# Pairing a minibinder with the strands of a type VI secretion protein

A site made largely of β-strands poses a double problem: a binder must line up with the backbone's hydrogen-bonding groups while fitting its side chains among the target's. Here the target is a type VI secretion protein from Burkholderiaceae, and the binder is an 87-residue minibinder. All structures and outcomes below are computed predictions, not measurements.

Target sequence: MTAQANLDTPIAVDAVLVGNAQLLDMLLGLPSAKWFAQREQLRRDHPKDLNVVSYEVVPGQMIPAAPFAFKGQRAAGVLVFADYQTPGAHRVRLDGGPANAVLLLGDQDLQLRSGPGKQ

Starting binder: NSSGFLRIIIFVEPPRRPDEAGRGEAWRVIALFRSLLRSERLSRRERRGILEAFREAARILEELGVPFSPRDRRAFEELERAAEAAR

Modelled complex:
């Protein structure tokens, strides 16, 4: 409950595999709060182009990755959103191909520490 | 694309001065990456990517003050050698 009080409550983290470039461009304009508020509608509107894996994380947790696989479909990219309380993107972008990404979630934001990042 | 996987390894910053909970994290990281590297179907590129992620995970543990004992360091070096030698 000390220096990690912001992380005592679980934080939602969505890994989002995005199937087309126009949708990806739109999502890159969203702060995380908007993604979490709109994700159910976005998934309904784009059922073939969004594949979402959701985690709830607590301090000190290490989560082995769940594999993403699109059979016969190329992903335009992957976004990881974290539901921090503060305003901001709280988002990283990854290449949609096979990779191993390492993320560090601090008390203020998440960082991509290793992996196929993109701007 | 249909043959590959994206793996996302997430660390969440632990409480400062954990009451020894951090000692187990180094071994858990080593065990995770040992499991990933034991796949018989890894290409050299895939193996290199896993090793790069492992090195970053170790760096994160050092930054967070999690001890990386001499035993853990030997295990890390062993895993590096195995990953570099295997096909």
């Amino acid at each position: 409950m000390t220096a990690q009080a912001n992380l005592d409550t679980p934080i939602a983290v969505d890994a989002v595999l995005v199937g087309n470039a126009q949708l990806l461009d739109m999502l890159l304009g969203l702060p995380s709060a908007k993604w979490f508020a709109q994700r159910e509608q976005l998934r309904r509107d784009h059922p073939k182009d969004l594949n979402v894996v959701s985690y709830e994380v607590v301090p000190g947790q290490m989560i082995p990755a769940a594999p993403f696989a699109f059979k016969g479909q190329r992903a335009a990219g992957v976004l990881v959103f974290a539901d921090y309380q503060t305003p901001g993107a709280h988002r990283v972008r990854l290449d949609g191909g096979p990779a191993n990404a390492v993320l560090l979630l601090g008390d203020q934001d998440l960082q991509l520490r290793s992996g196929p990042g993109k701007q | 694309n249909s043959s590959g996987f994206l793996r996302i390894i997430i660390f969440v910053e632990p409480p400062r001065r954990p009451d020894e909970a951090g000692r187990g994290e180094a071994w858990r990281v080593i065990a995770l990456f040992r499991s990933l590297l034991r796949s018989e179907r890894l290409s050299r590129r895939e193996r290199r990517g896993i090793l790069e992620a492992f090195r970053e995970a170790a760096r994160i543990l050092e930054e967070l003050g999690v001890p990386f004992s001499p035993r853990d360091r030997r295990a890390f070096e062993e895993l590096e050698r195995a990953a570099e030698a295997a096909r």

The binder's strand pairs with target backbone around G60–I63 and A99–L105, while its first helix touches target P64 and its second reaches target R113. Each design is made from, and compared with, the best so far, called the reference. Residues belong to the binder unless marked as the target's.

## Design 1: E13F/E56Y

Loop residue E13 makes a backbone hydrogen bond with target L105, close to the like-charged target D107. E56, in the second helix, forms a salt bridge with target R113. Against the reference, the variant loses heavily on predicted affinity. No reliable pose emerges. Losing the salt bridge may contribute, but the two mutations are not separated.

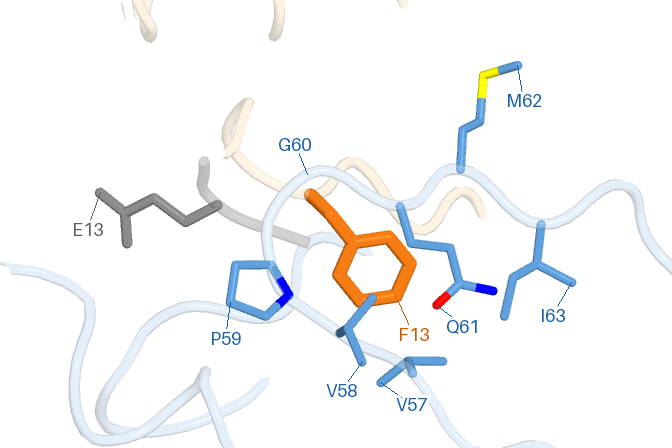
E13F laid onto the earlier pose, with the old side chain gray, the new one orange and target residues V57–I63 blue. Dashes in these pictures mark polar contacts in a single prediction; the text counts only contacts that most of the models share.

## Design 2: I8V/E63R

Strand residue I8 rests against target L94 and L103, and E63 in the second helix pairs with target R113. Versus the reference, I8V/E63R is predicted to bind far worse. The binder cannot be placed with confidence. Valine probably fills less space, while arginine would repel its former partner.

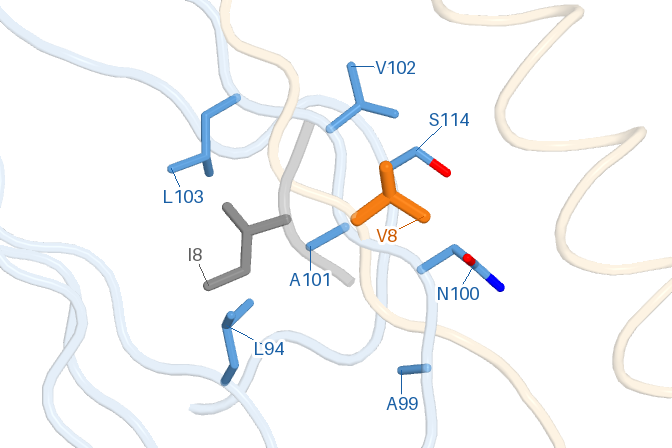
I8V laid onto the earlier pose, with target L94, A101 and L103.

## Design 3: R7S/P14V

R7, in the strand, contacts target A65 and bonds to the backbone of target A99 and A101. Loop residue P14 grazes target G60. The variant is expected to bind less tightly than the reference. The pose changes: S7 makes only glancing contacts, and V14 bonds to the backbone of target L105. This suggests a less favorable strand alignment.

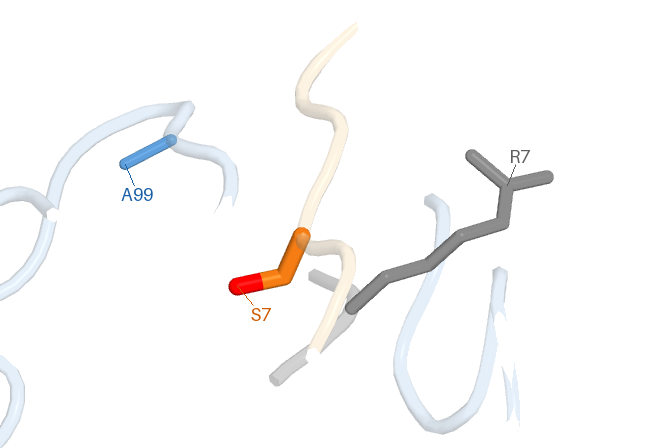
R7S beside target A99, with the old binder laid onto the new pose.

## Design 4: G4N/F11Y

At the start of the strand, G4 brushes target F68, A69 and P98. Further along, F11 lies against target M62 and V102. Predicted affinity is compromised. N4 bonds to the backbone of target Q73, and Y11 trades target V102 for L104. Binder residues 5–7 lose contacts with target A99, which may outweigh the new bond.

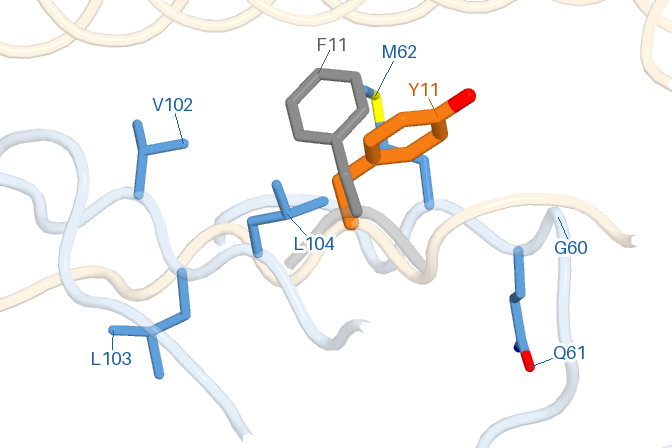
F11Y with target M62, V102 and L104.

## Design 5: L6F/R16W

Strand residue L6 sits among target F68, V78, L94 and A99, while R16 in the loop has no lasting contact. The predicted outcome is about the same affinity, and the reference stays. F6 exchanges target V78 for P116, and W16 skims target P59. The hydrophobic surface around position 6 seems to accept a phenyl ring.

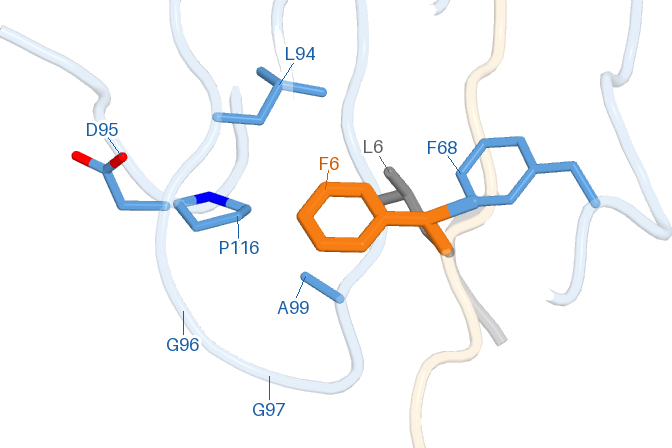
L6F with target F68, L94, A99 and P116.

## Design 6: I10L/A58V

I10, in the strand, touches target Y55, L103 and L105. A58, in the second helix, makes no steady target contact. With both mutations in place, the binder is predicted to bind better, and it becomes the reference. L10 meets target V13, Y55 and L103, while V58 stays out of contact. Leucine's different branching may fit better, though an indirect effect of V58 is possible.

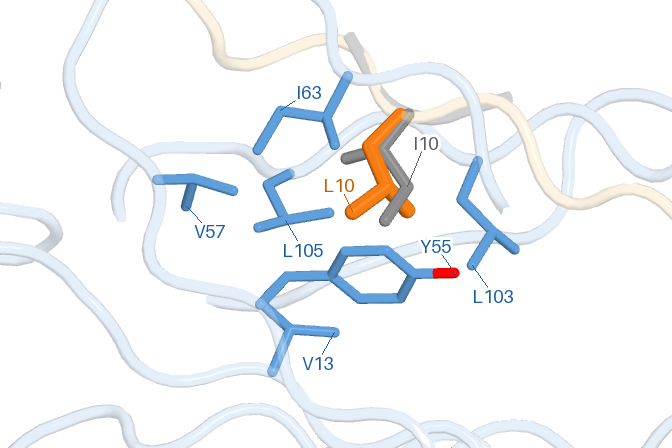
I10L with target V13, Y55, L103 and L105.

## Design 7: I8V

In this reference, I8 contacts target F68, L94 and L103. Against it, I8V loses on predicted affinity. V8 keeps target F68 and L103 but no longer reaches target L94. Since the mutation comes alone, isoleucine's extra carbon appears to provide useful packing.

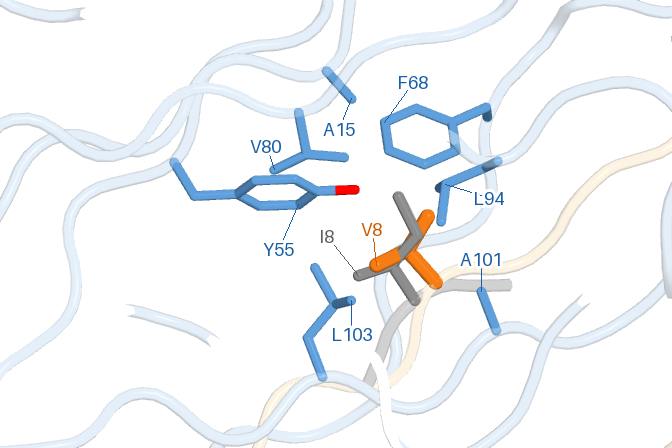
I8V with target F68, L94 and L103.

## Design 8: E56K

E56 lies against target V102, R113 and S114 and forms a salt bridge with the arginine. Versus the reference, E56K binds far worse in the prediction. No dependable pose remains. The likely cause is charge reversal, which turns attraction to target R113 into repulsion.

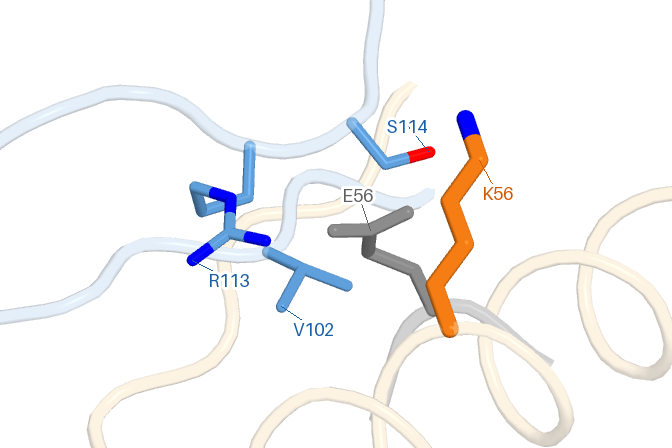
E56K laid onto the earlier pose, with target V102, R113 and S114.

## Design 9: F11Y

F11 touches target M62 and V102 while its backbone pairs with target L103 and L105. F11Y alone is expected to bind much less tightly than the reference. Its placement is uncertain. The added hydroxyl may be costly to bury among nonpolar groups, which also fits the milder loss in design 4.

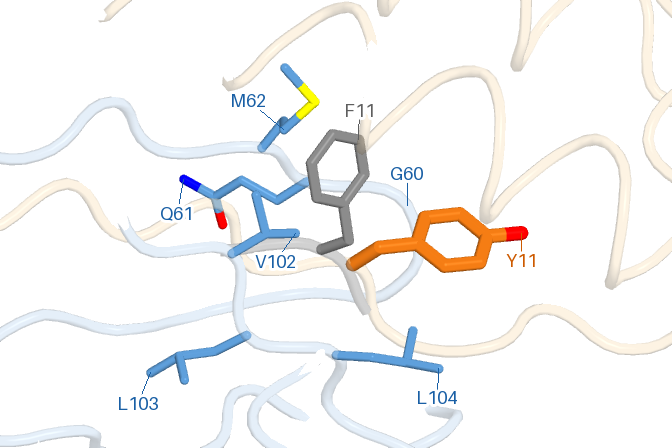
F11Y with target M62 and V102–L104.

## Design 10: E25L/D72E

E25, in the first helix, leans on target M62. D72, in the third, has no persistent target contact. Predicted affinity is improved, and both mutations enter the reference. L25 keeps the methionine contact, L10 gains packing with target I63, and V12 regains a backbone bond with target G60. Leucine plausibly suits methionine better than a carboxylate does, but its effect is not isolated from D72E.

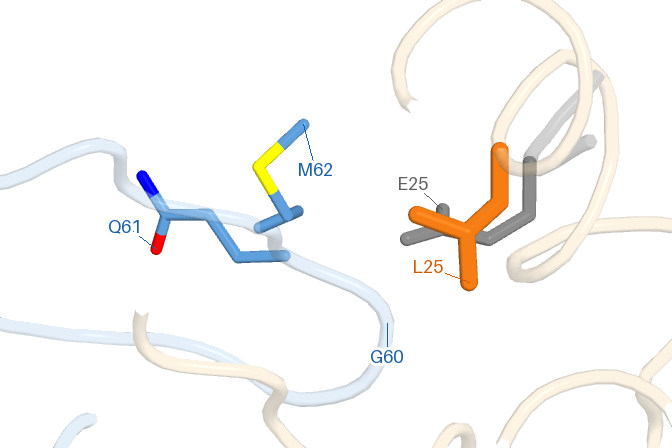
E25L with target G60, Q61 and M62.

## Design 11: I9G

Mid-strand, I9 contacts target M62 and pairs with the backbone of target A101 and L103. The predicted outcome is a large loss of affinity. G9 only brushes target I63 and A101, and the backbone bonds are gone. Glycine removes the packing and probably leaves the strand too flexible to pair well.

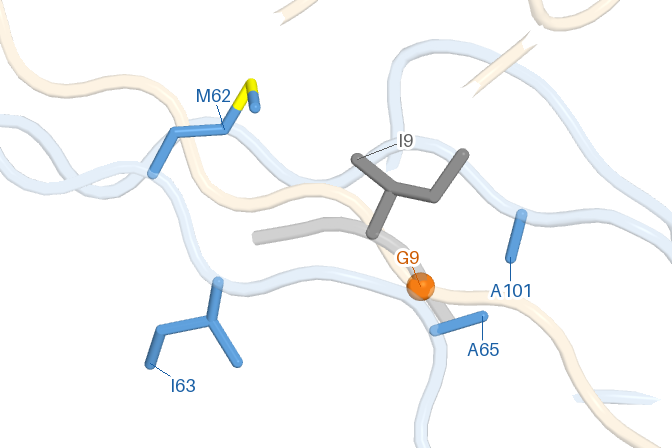
I9G with target M62, I63, A65 and A101.

## Design 12: I9R/P14L

I9 again starts against target M62, while P14 lightly touches target L7, P59 and G60. With I9R/P14L in place, modelled binding is far worse. No convincing complex forms. A charge may be unwelcome in this nonpolar stretch, and removing proline may also loosen the loop.

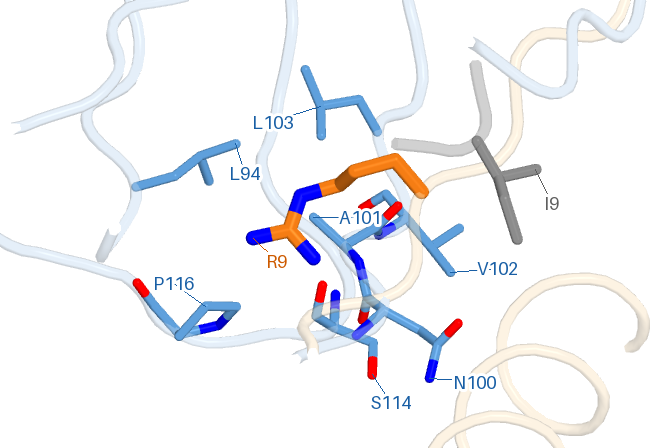
I9R laid onto the earlier pose, with target L94 and N100–L103.

## Design 13: L6W/L10V

L6 contacts target V78, L94, A99 and P116, and L10 contacts target I63 and L103. Against the reference, the variant loses on computed affinity. W6 leaves target L94 and P116 for target F70, G96 and G97. V10 keeps its backbone bond but packs against target L105 instead. Tryptophan may be too bulky, valine too short, or both.

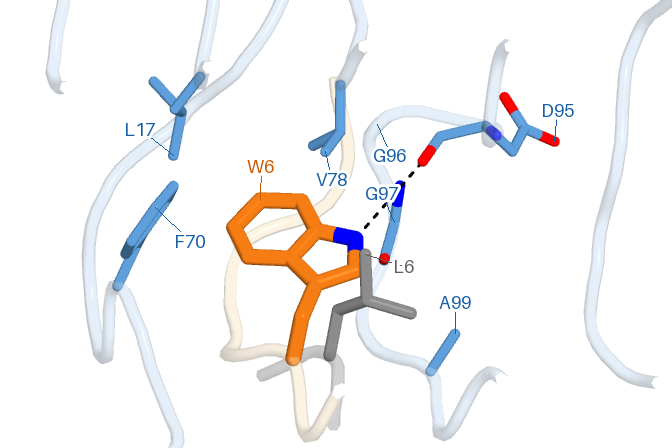
L6W with target F70, V78, G96, G97 and A99.

## Design 14: W27L

W27, in the first helix, makes no stable contact with the target. Versus the reference, W27L is predicted to bind better, and it is carried forward. L27 makes none either. Elsewhere, E56 gains contact with target V102 and R7 loses a hydrogen bond to target N100. These contacts do not explain the gain, which may arise within the binder's fold.

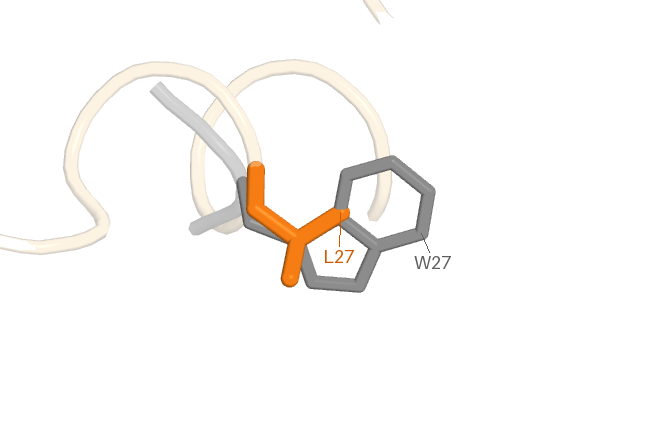
W27L, with no target residue near enough to draw.

## Design 15: L10I/I60Y

L10 sits against target I63 and L103, and I60 in the second helix against target L104 and R113. The variant is expected to bind far less tightly than the reference. It has no trustworthy pose. Because the starting design docks with I10, crowding by Y60 is a reasonable suspect, though the reversion may also cost something.

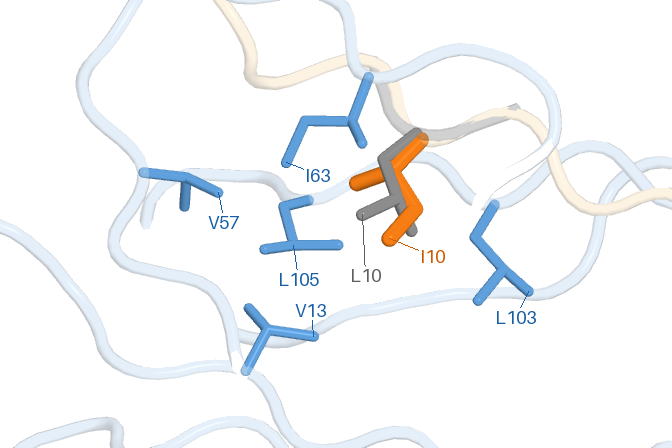
L10I with target I63, L103 and L105.

## Design 16: I8V/I50F

I8 now touches target P67, L94 and L103, while I50 in the second helix just reaches target N100. Predicted affinity is severely compromised. Of those three contacts V8 retains only target L103, and F50 remains peripheral. G4 loses its backbone bond with target F70. Reduced packing would echo design 7, and F50 may add to the loss.

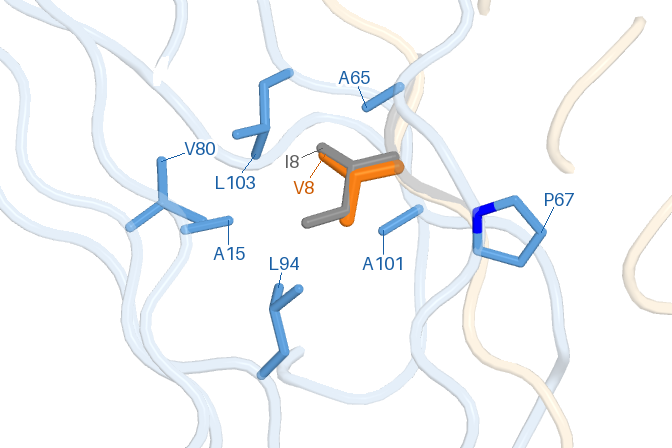
I8V with target A65, P67, L94 and L103.

## Design 17: I8F

Besides touching target P67, L94 and L103, I8 bonds to the backbone of target A65. The predicted outcome for I8F is a large loss of affinity. F8 keeps that bond and contacts target A15, A65, A101 and L103, but G4 and F5 lose their backbone bonds to target F70 and A99. The ring seems to fit only by displacing the start of the strand.

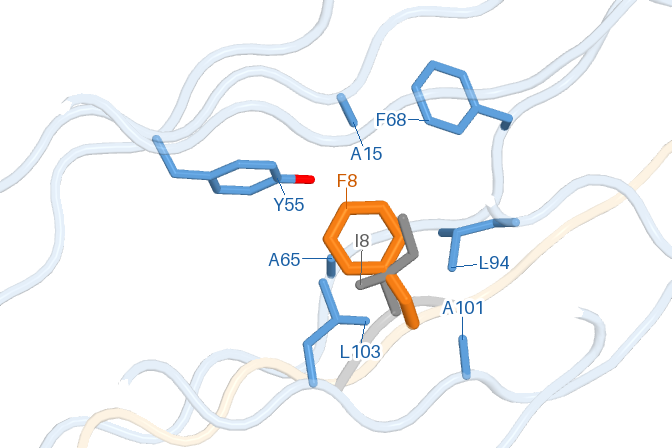
I8F with target A15, A65, A101 and L103.

## Design 18: A21L/A53I

Loop residue A21 grazes target P59 and G60, and A53 in the second helix grazes target N100, V102 and S114. With both mutations in place, the binder is predicted to bind much worse. L21 stays marginal and I53 settles against target N100 and V102, while binder residues 4–6 lose backbone bonds. The added bulk may push the strand out of position.

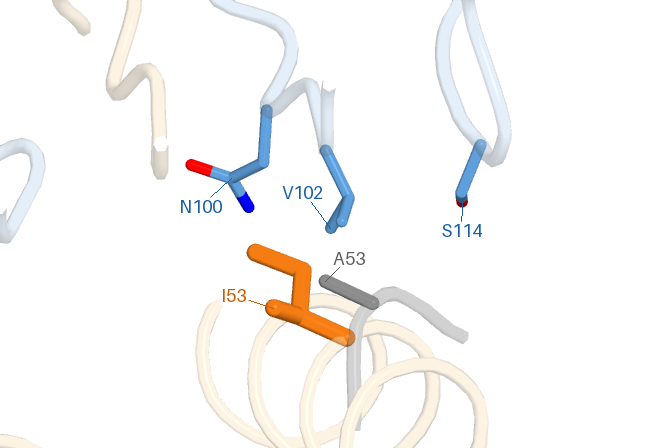
A53I with target N100, V102 and S114.

## Design 19: V12N/E13K

V12 ends the strand among target V57, V58, P59, Q61 and L105. E13 touches target G106, near target D107. Against the reference, the variant loses heavily on predicted affinity. Yet N12 gains hydrogen bonds to target N6 and V57, and K13 forms a salt bridge with target D107. Burying a polar amide may cost more than these bonds repay, and F11 also loses contact with target V102.

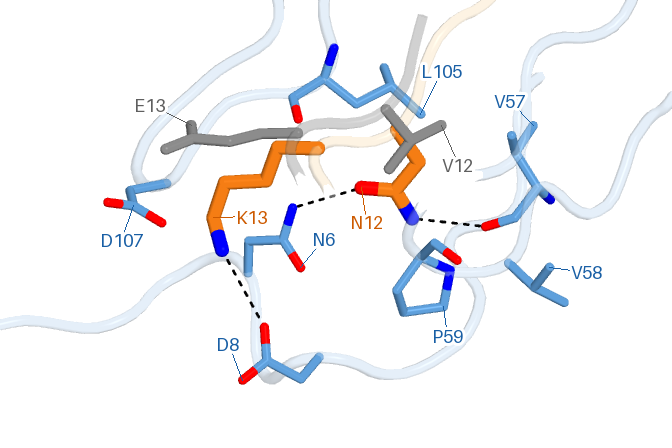
V12N/E13K with target N6, V57, P59, L105 and D107.

## The final design: I10L/E25L/W27L/A58V/D72E

Design 14 is the best overall. It has a confidently modelled interface and is predicted to bind far better than the start.

Final sequence: NSSGFLRIILFVEPPRRPDEAGRGLALRVIALFRSLLRSERLSRRERRGILEAFREAVRILEELGVPFSPRERRAFEELERAAEAAR

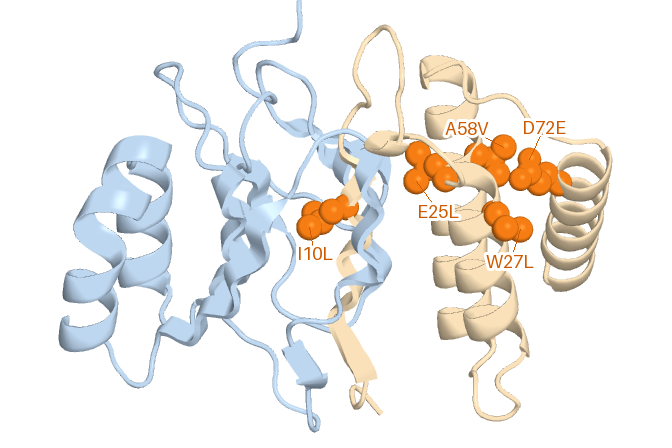
The whole final complex, with the target pale blue, the binder pale orange and side chains that differ from the start as orange spheres.

## What this target wants from a binder

The predictions favor continuous backbone pairing along binder residues 4–13, with target G60–F70 on one side and A99–L105 on the other. The strand's core side chains do best when nonpolar and closely sized. Isoleucine at 8 beats both valine and phenylalanine, isoleucine at 9 beats glycine, and phenylalanine at 11 beats tyrosine. Paired mutations point less firmly to leucine or phenylalanine at 6, leucine at 10 and valine at 12.

On the helices, the favored arrangement puts acidic E56 and E63 beside target R113, I60 against target L104, and L25 and L32 over target M62. Of these, only position 56 is tested alone. Positions off the interface can matter too, as W27L suggests.

The predictions argue against positive charge facing target R113, glycine or polar groups in the strand's nonpolar core, and bulk that disturbs the pairing of residues 4–6. A new contact appears to be worth little if it comes at the expense of the strand's fit.